Biochemist: The target is a yeast cell wall synthesis Kre9/Knh1-like N-terminal domain-containing protein from Polyporales.

Target sequence: MRSVAALLTFAVSAFAYSVTEPSNPTVWTNGDSTEVVSWTKVVTDPANFTIVLVNQHVDPPTQQVLATLVDGSMGSVAVIAPRAVAGQRYQVNLVQDAQHLDSILAQSGEFTITN

Starting nanobody, numbered sequentially: QVQLQESGGGLVQAGGSLRLSCAASGRTSSINFMGWFRQAPGKEREFVAAVLWSDGKPYNADSVKGRFTISRDNAKNTVSLQMNSLKPEDTAVYYCAATVERYVSKSSMNYWGQGTQVTVSS

This is the structural model for those sequences.
């Protein structure tokens, strides 16, 4: 029997893109500097997606599109740091397209944005 | 209304080096990123490297990291790509590209050069 890890890997692979950066220790700085979003994919994932910066831990929750029609085969993309309220518990979502921000393909760990 | 002109391509043996340059002219004040993509025969155009125009901060594709260095030249409308330790797999047409968007992807580039051939023989 293949290991439990192999079964879990197969299930994860069947289901998604996975965001590898940003992650929990990541800190983005507001302004004109650039930041990197990185991911892995499997061959059956959609070819393109939109990247959205979100914070569900503030009221009202915030959303901000960072990039559209991103080619998933690139594995990473550089973006100019967003204009966001400095804070904790930000995440990025990879979503199907900019008109369906709740159609999440992958979500990063929580990270911090500073000034 | 931004024109990009590549130079520096050519034939080189594996392990060798080439330096590509790209000059931008026209209405360049709104450019956020400028850099290089490449396209090998039968393959899709792929990202190589880019700089943030305001400060010259470089970004490289994993496949060329450690071998290629992109820089903004002293002339602020020019970027250069120093390509070291070249491999046959680096053979491609190299395109200069620039964007006014806040991110770099093949689909976000607003301006493209005509391309310059780089051929790496074994």
């Amino acid at each position: 029997m293949r290991s439990v890890a192999a079964l879990l890997t197969f299930a994860v692979s069947a289901f998604a893109y996975s965001v590898t950066e940003p992650s929990n220790p990541t800190v983005w700085t507001n302004g004109d500097s650039t930041e990197v979003v990185s991911w892995t994919k499997v061959v059956t994932d959609p070819a393109n997606f939109t990247i959205v910066l979100v914070n569900q831990h503030v009221d009202p929750p915030t959303q901000q599109v960072l990039a559209t029609l991103v080619d998933g085969s690139m594995g990473s993309v550089a973006v100019i740091a967003p204009r966001a309220v400095a804070g904790q518990r930000y995440q990025v979502n990879l979503v199907q397209d900019a008109q369906h921000l709740d159609s999440i393909l992958a979500q990063s760990g929580e990270f911090t944005i500073t000034n | 209304q931004v024109q990009l002109q590549e130079s520096g391509g050519g034939l080189v043996q594996a392990g060798g080096s080439l330096r590509l340059s790209c000059a931008a002219s026209g209405r360049t004040s709104s450019i956020n990123f400028m850099g290089w993509f490449r396209q090998a025969p039968g393959k899709e155009r792929e990202f190589v490297a880019a700089v943030l125009w305001s400060d010259g901060k470089p970004y490289n594709a994993d496949s060329v990291k450690g071998r290629f260095t992109i820089s903004r030249d002293n002339a602020k409308n020019t970027v250069s790509l120093q390509m070291n330790s070249l491999k046959p797999e680096d053979t491609a047409v190299y395109y200069c590209a620039a964007t006014v968007e806040r991110y770099v992807s093949k689909s976000s580039m607003n301006y493209w050069g005509q391309g310059t051939q780089v051929t790496v023989s074994s």

Structural biologist: All the structures and outcomes we discuss are computed predictions, plausible but untested by experiment.

Biochemist: What happens with Y to L at position 103, in the binder's CDR3?

Structural biologist: Computed binding drops sharply. The tyrosine rests against target A67 and V79 and hydrogen-bonds to T68, whereas the leucine variant has no reliable placement. Leucine probably cannot cover this patch as a flat ring does.

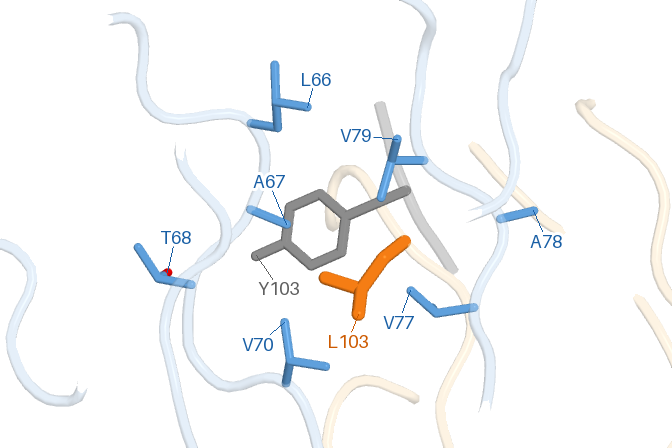
Y to L at position 103, with the old side chain gray, the new one orange and target residues, including A67, T68 and V79, blue. Throughout, dashed lines are the polar contacts of just the one model drawn; the description keeps to bonds found in a majority of the models.

Biochemist: And R to Y at position 102 with S to G at 107, both in CDR3?

Structural biologist: The calculation strongly disfavors them. R102 lies against target I80 and hydrogen-bonds to the backbones of I80 and A81, while binder S107 bonds to the target's L69 backbone. With both replaced, no convincing complex emerges.

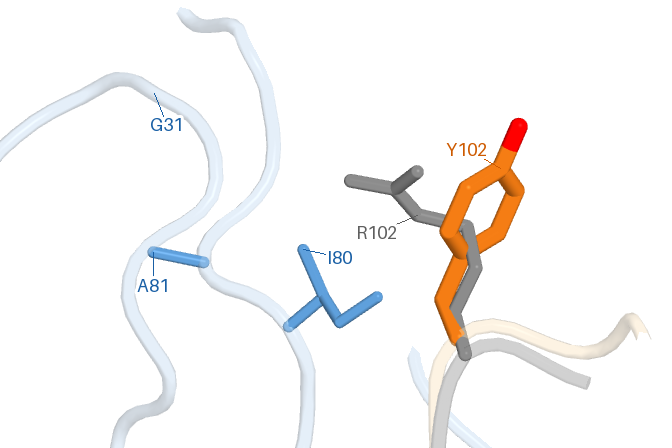
R to Y at position 102, near target I80 and A81.

Biochemist: What about V to A at position 104 with S to M at 105?

Structural biologist: That variant is predicted to bind more tightly and becomes the parent sequence, on which further mutations are made. Position 104 keeps its backbone hydrogen bond to A78, in a target strand. Serine only grazes target L69 and M74, but methionine nestles against V70, D71, M74 and V77. Binder F33 also gains contact with target A78. Covering that largely hydrophobic patch may help, though neither mutation is tested alone.

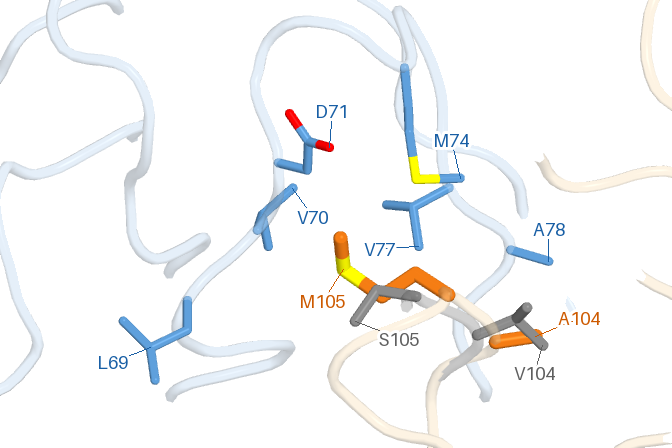
V to A at position 104 and S to M at 105, near target V70, M74, V77 and A78.

Biochemist: How does R to N at position 102 fare with Y to R at 103?

Structural biologist: Computed binding falls steeply. The parent's R102 forms a salt bridge with target D32 besides touching I80, and binder Y103 covers target A67 and V79. The variant cannot be placed reliably, perhaps because the charge moves from an acidic partner to a nonpolar patch.

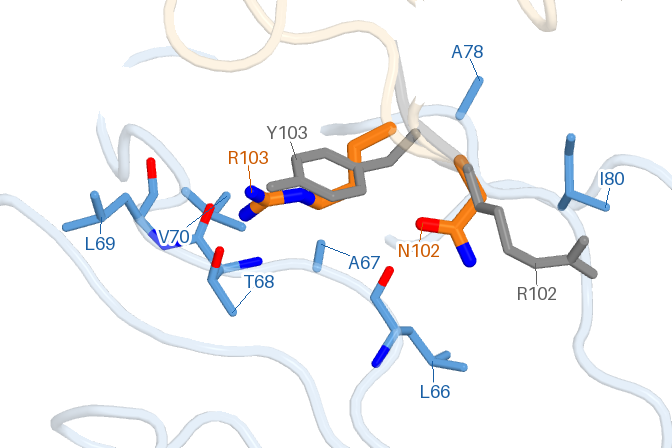
R to N at position 102 and Y to R at 103, overlaid on the parent's pose near target A67, T68 and I80.

Biochemist: Take F to W at position 33, in CDR1, with S to R at 107.

Structural biologist: The pair is strongly disfavored by the calculation. F33 fits against target T34, A78 and I80, and binder S107 bonds to target L69. Larger residues may crowd these sites, but the variant's contacts are uncertain.

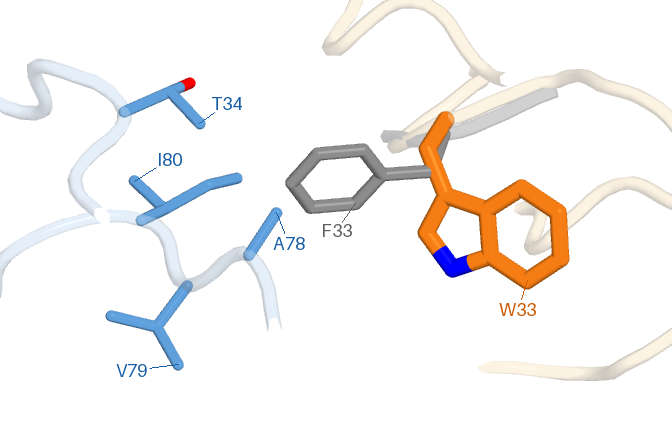
F to W at position 33, overlaid on the parent's pose near target T34, A78 and I80.

Biochemist: And F to N at position 33 with Y to L at 59, in CDR2?

Structural biologist: This is predicted to bind far more weakly. Both original rings touch target T34 and A78, and the tyrosine also reaches V36 and bonds to the T34 backbone. No clear binding mode survives, suggesting that at least one ring matters for covering these strands.

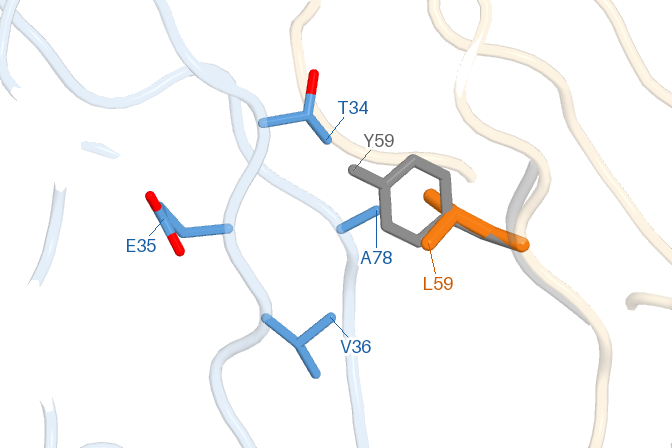
Y to L at position 59, overlaid on the parent's pose near target T34, V36 and A78.

Biochemist: What does M to F at position 105 do?

Structural biologist: Computed binding goes far down, leaving no dependable pose. Flexible methionine can adapt to target V70, D71, M74 and V77, where a rigid ring is probably too bulky.

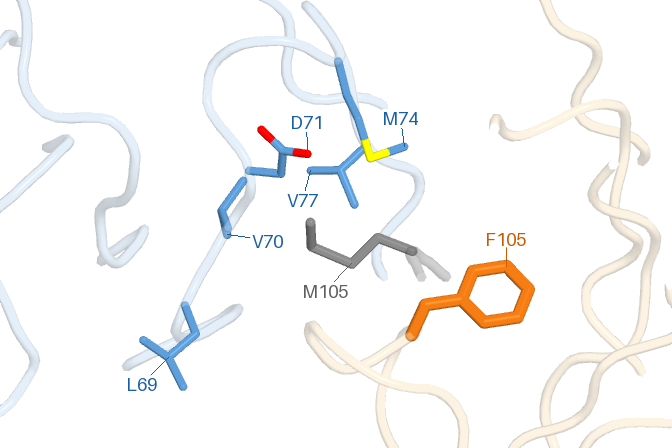
M to F at position 105, overlaid on the parent's pose near target V70, M74 and V77.

Biochemist: And Y to F at position 103?

Structural biologist: The calculation favors it, and it joins the parent sequence. The hydrogen bonds to target T68 disappear with the hydroxyl, but the ring now packs against T68 as well as A67 and V79. The ring's fit apparently matters more than those bonds.

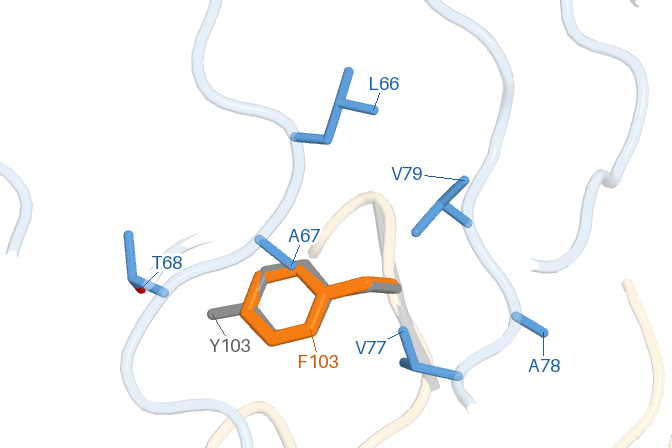
Y to F at position 103, near target A67, T68 and V79.

Biochemist: How about F to H at position 103?

Structural biologist: It is predicted to bind much more weakly. The packing against target A67, T68 and V79 gives way to an uncertain arrangement. Histidine is aromatic too, but probably too small and polar here.

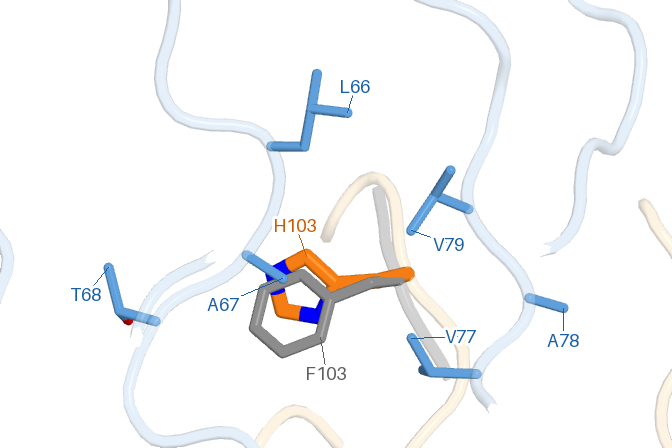
F to H at position 103, near target A67, T68 and V79.

Biochemist: The next trial pairs Y to L at position 59 with F to G at 103.

Structural biologist: The calculation heavily disfavors it and finds no credible complex. One ring leaves target V36 and A78, and the other leaves A67, T68 and V79, presumably sacrificing much of the buried surface.

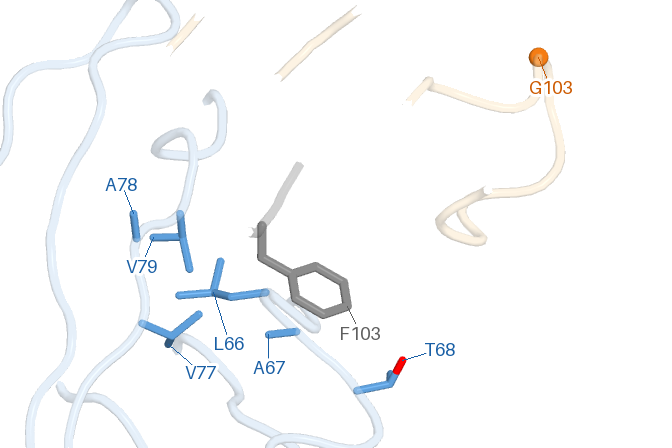
F to G at position 103, overlaid on the parent's pose near target A67, T68 and V79.

Biochemist: What of R to L at position 102 with F to W at 103?

Structural biologist: Computed binding plunges, and the new contacts are unresolved. Leucine cannot form arginine's salt bridge to target D32, and tryptophan may overfill the site at A67 and V79. Either could be responsible.

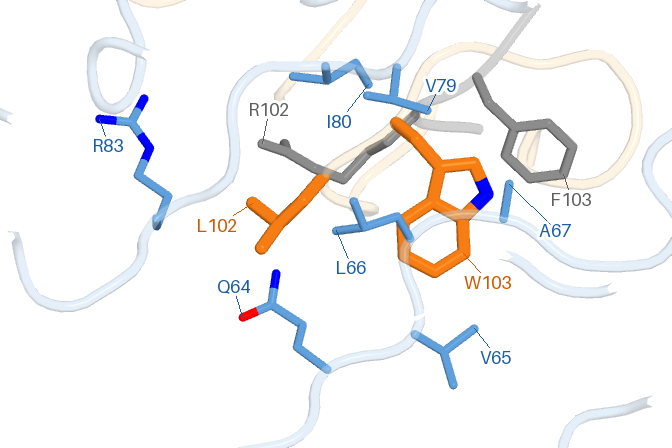
R to L at position 102 and F to W at 103, near target A67, V79 and I80.

Biochemist: And R to N at position 102 with S to K at 107?

Structural biologist: Predicted binding is far weaker, with no settled pose. Asparagine lacks arginine's charge and reach toward target D32 and I80, while lysine may not fit where serine bonds to the target's L69 backbone.

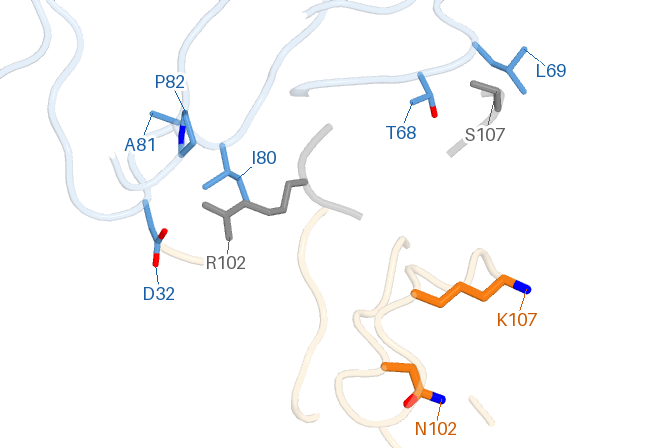
R to N at position 102 and S to K at 107, overlaid on the parent's pose near target D32, L69 and I80.

Biochemist: What about A to V at position 104 with S to A at 107?

Structural biologist: Computed binding goes down, so the parent sequence stays. Valine keeps the backbone bond to target A78, but alanine loses serine's bond to L69, and binder F33 loses contact with target A78. Both losses may contribute.

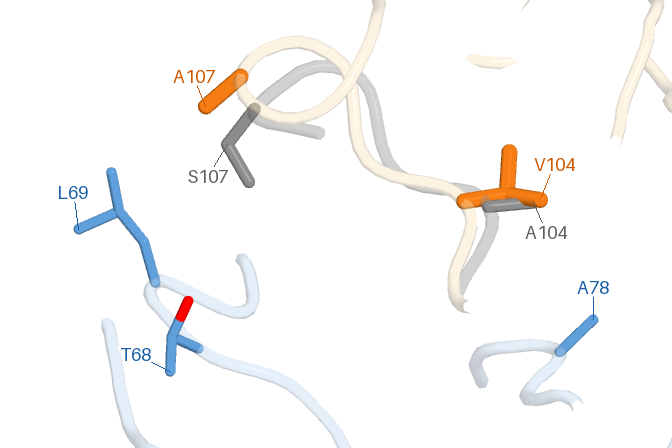
A to V at position 104 and S to A at 107, near target L69 and A78.

Biochemist: How does L to F at position 52, in CDR2, fare?

Structural biologist: Computed binding goes up, making this the parent sequence. Leucine touches target I80, while phenylalanine spans D32, S33, T34 and I80. Binder Y59 gains a hydrogen bond to target T34, although binder K57 loses its bond to that residue's backbone and R102 loses its salt bridge. The broader packing seems to outweigh those losses.

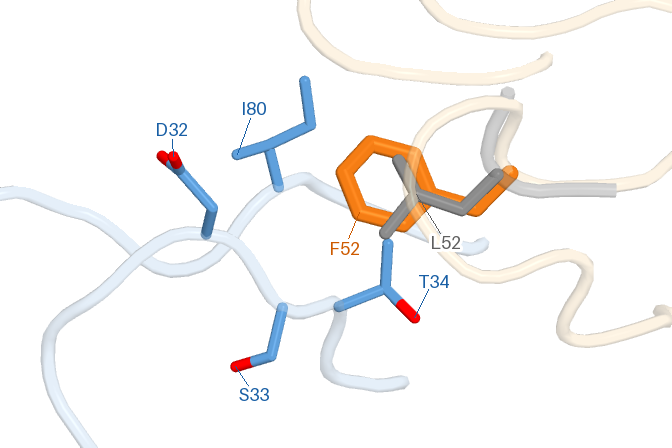
L to F at position 52, near target D32, S33, T34 and I80.

Biochemist: And S to T at position 54, in the same loop?

Structural biologist: Computed binding is essentially unchanged, and the parent keeps serine. Either residue merely brushes target D32, so the extra methyl probably has little to engage.

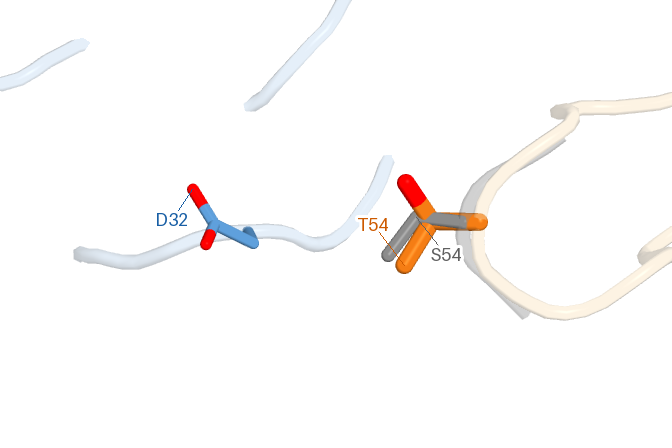
S to T at position 54, near target D32.

Biochemist: Consider F to W at position 33 with R to K at 102.

Structural biologist: The calculation strongly disfavors this pair and gives no trustworthy placement. Tryptophan may crowd target T34, A78 and I80, or lysine, despite its charge, may not reproduce arginine's fit along I80 and A81.

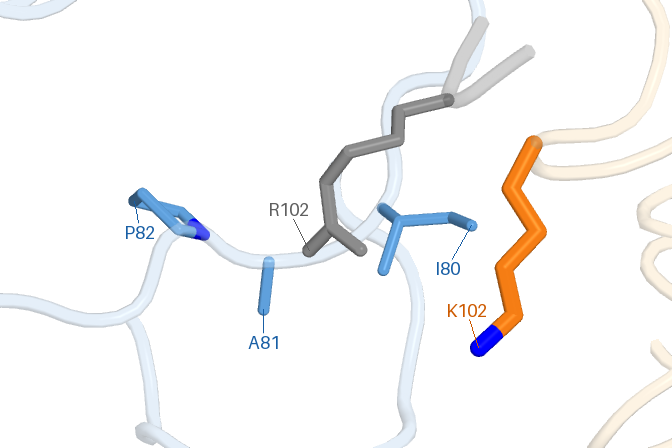
R to K at position 102, overlaid on the parent's pose near target I80, A81 and P82.

Biochemist: What about N to W at position 32, in CDR1, with Y to H at 59?

Structural biologist: That variant is predicted to bind much more weakly. Asparagine sits against target I80, and tyrosine bonds to T34 while covering V36 and A78. Added bulk or reduced packing could explain it, but the new geometry is uncertain.

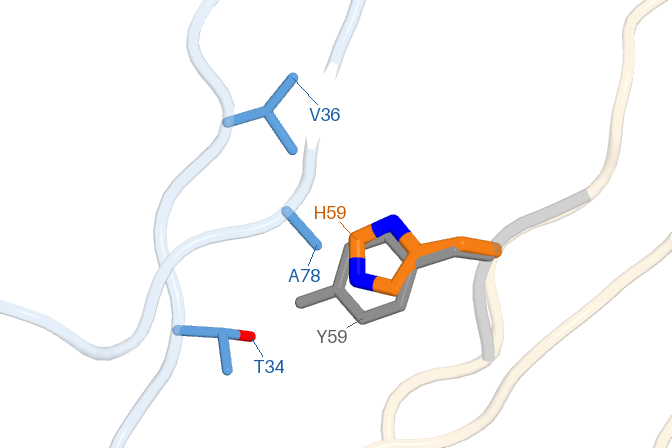
Y to H at position 59, overlaid on the parent's pose near target T34, V36 and A78.

Biochemist: And N to S at position 32 with M to V at 105?

Structural biologist: The calculation favors the pair, and both are kept. Serine only skims target I80, where asparagine makes firmer contact. Valine retains methionine's contacts with target V70 and M74 but gives up D71 and V77. These reduced contacts do not explain the gain.

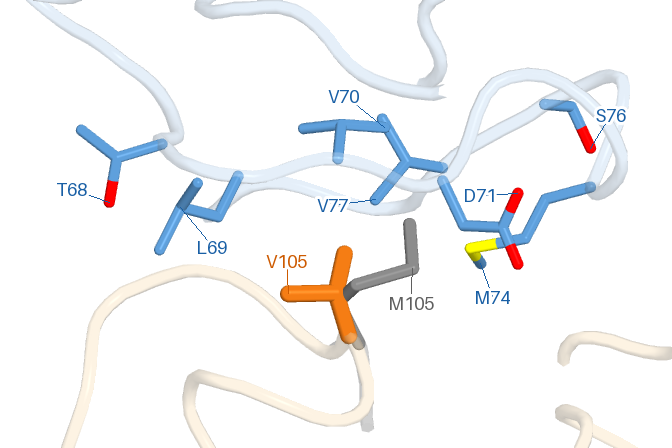
M to V at position 105, near target V70, D71, M74 and V77.

Biochemist: Which design is best overall?

Structural biologist: That last one, which is predicted to bind far more tightly than the start. Its new residues are S32, F52, F103, A104 and V105: QVQLQESGGGLVQAGGSLRLSCAASGRTSSISFMGWFRQAPGKEREFVAAVFWSDGKPYNADSVKGRFTISRDNAKNTVSLQMNSLKPEDTAVYYCAATVERFAVKSSMNYWGQGTQVTVSS

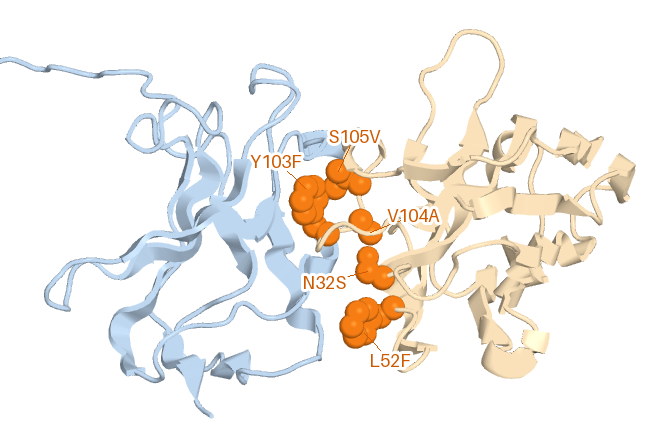
The final complex, with the target pale blue, the binder pale orange and side chains that differ from the start as orange spheres.

Biochemist: So what does this target want from a binder?

Structural biologist: The predictions favor a CDR3 whose backbone pairs with target A78 and I80 through positions 104 and 102, here alanine and arginine. They favor phenylalanine at 103 over target A67, T68 and V79, a modest aliphatic residue at 105 against target V70 and M74, and serine at 107 to bond with target L69. Binder aromatics F33, F52 and Y59 cover the surface around target T34, A78 and I80, while framework F47 meets target M74.

They disfavor leucine or histidine at 103 and phenylalanine at 105. Replacing binder F33, Y59, R102 or S107 also looks risky, though that evidence comes entirely from paired mutations.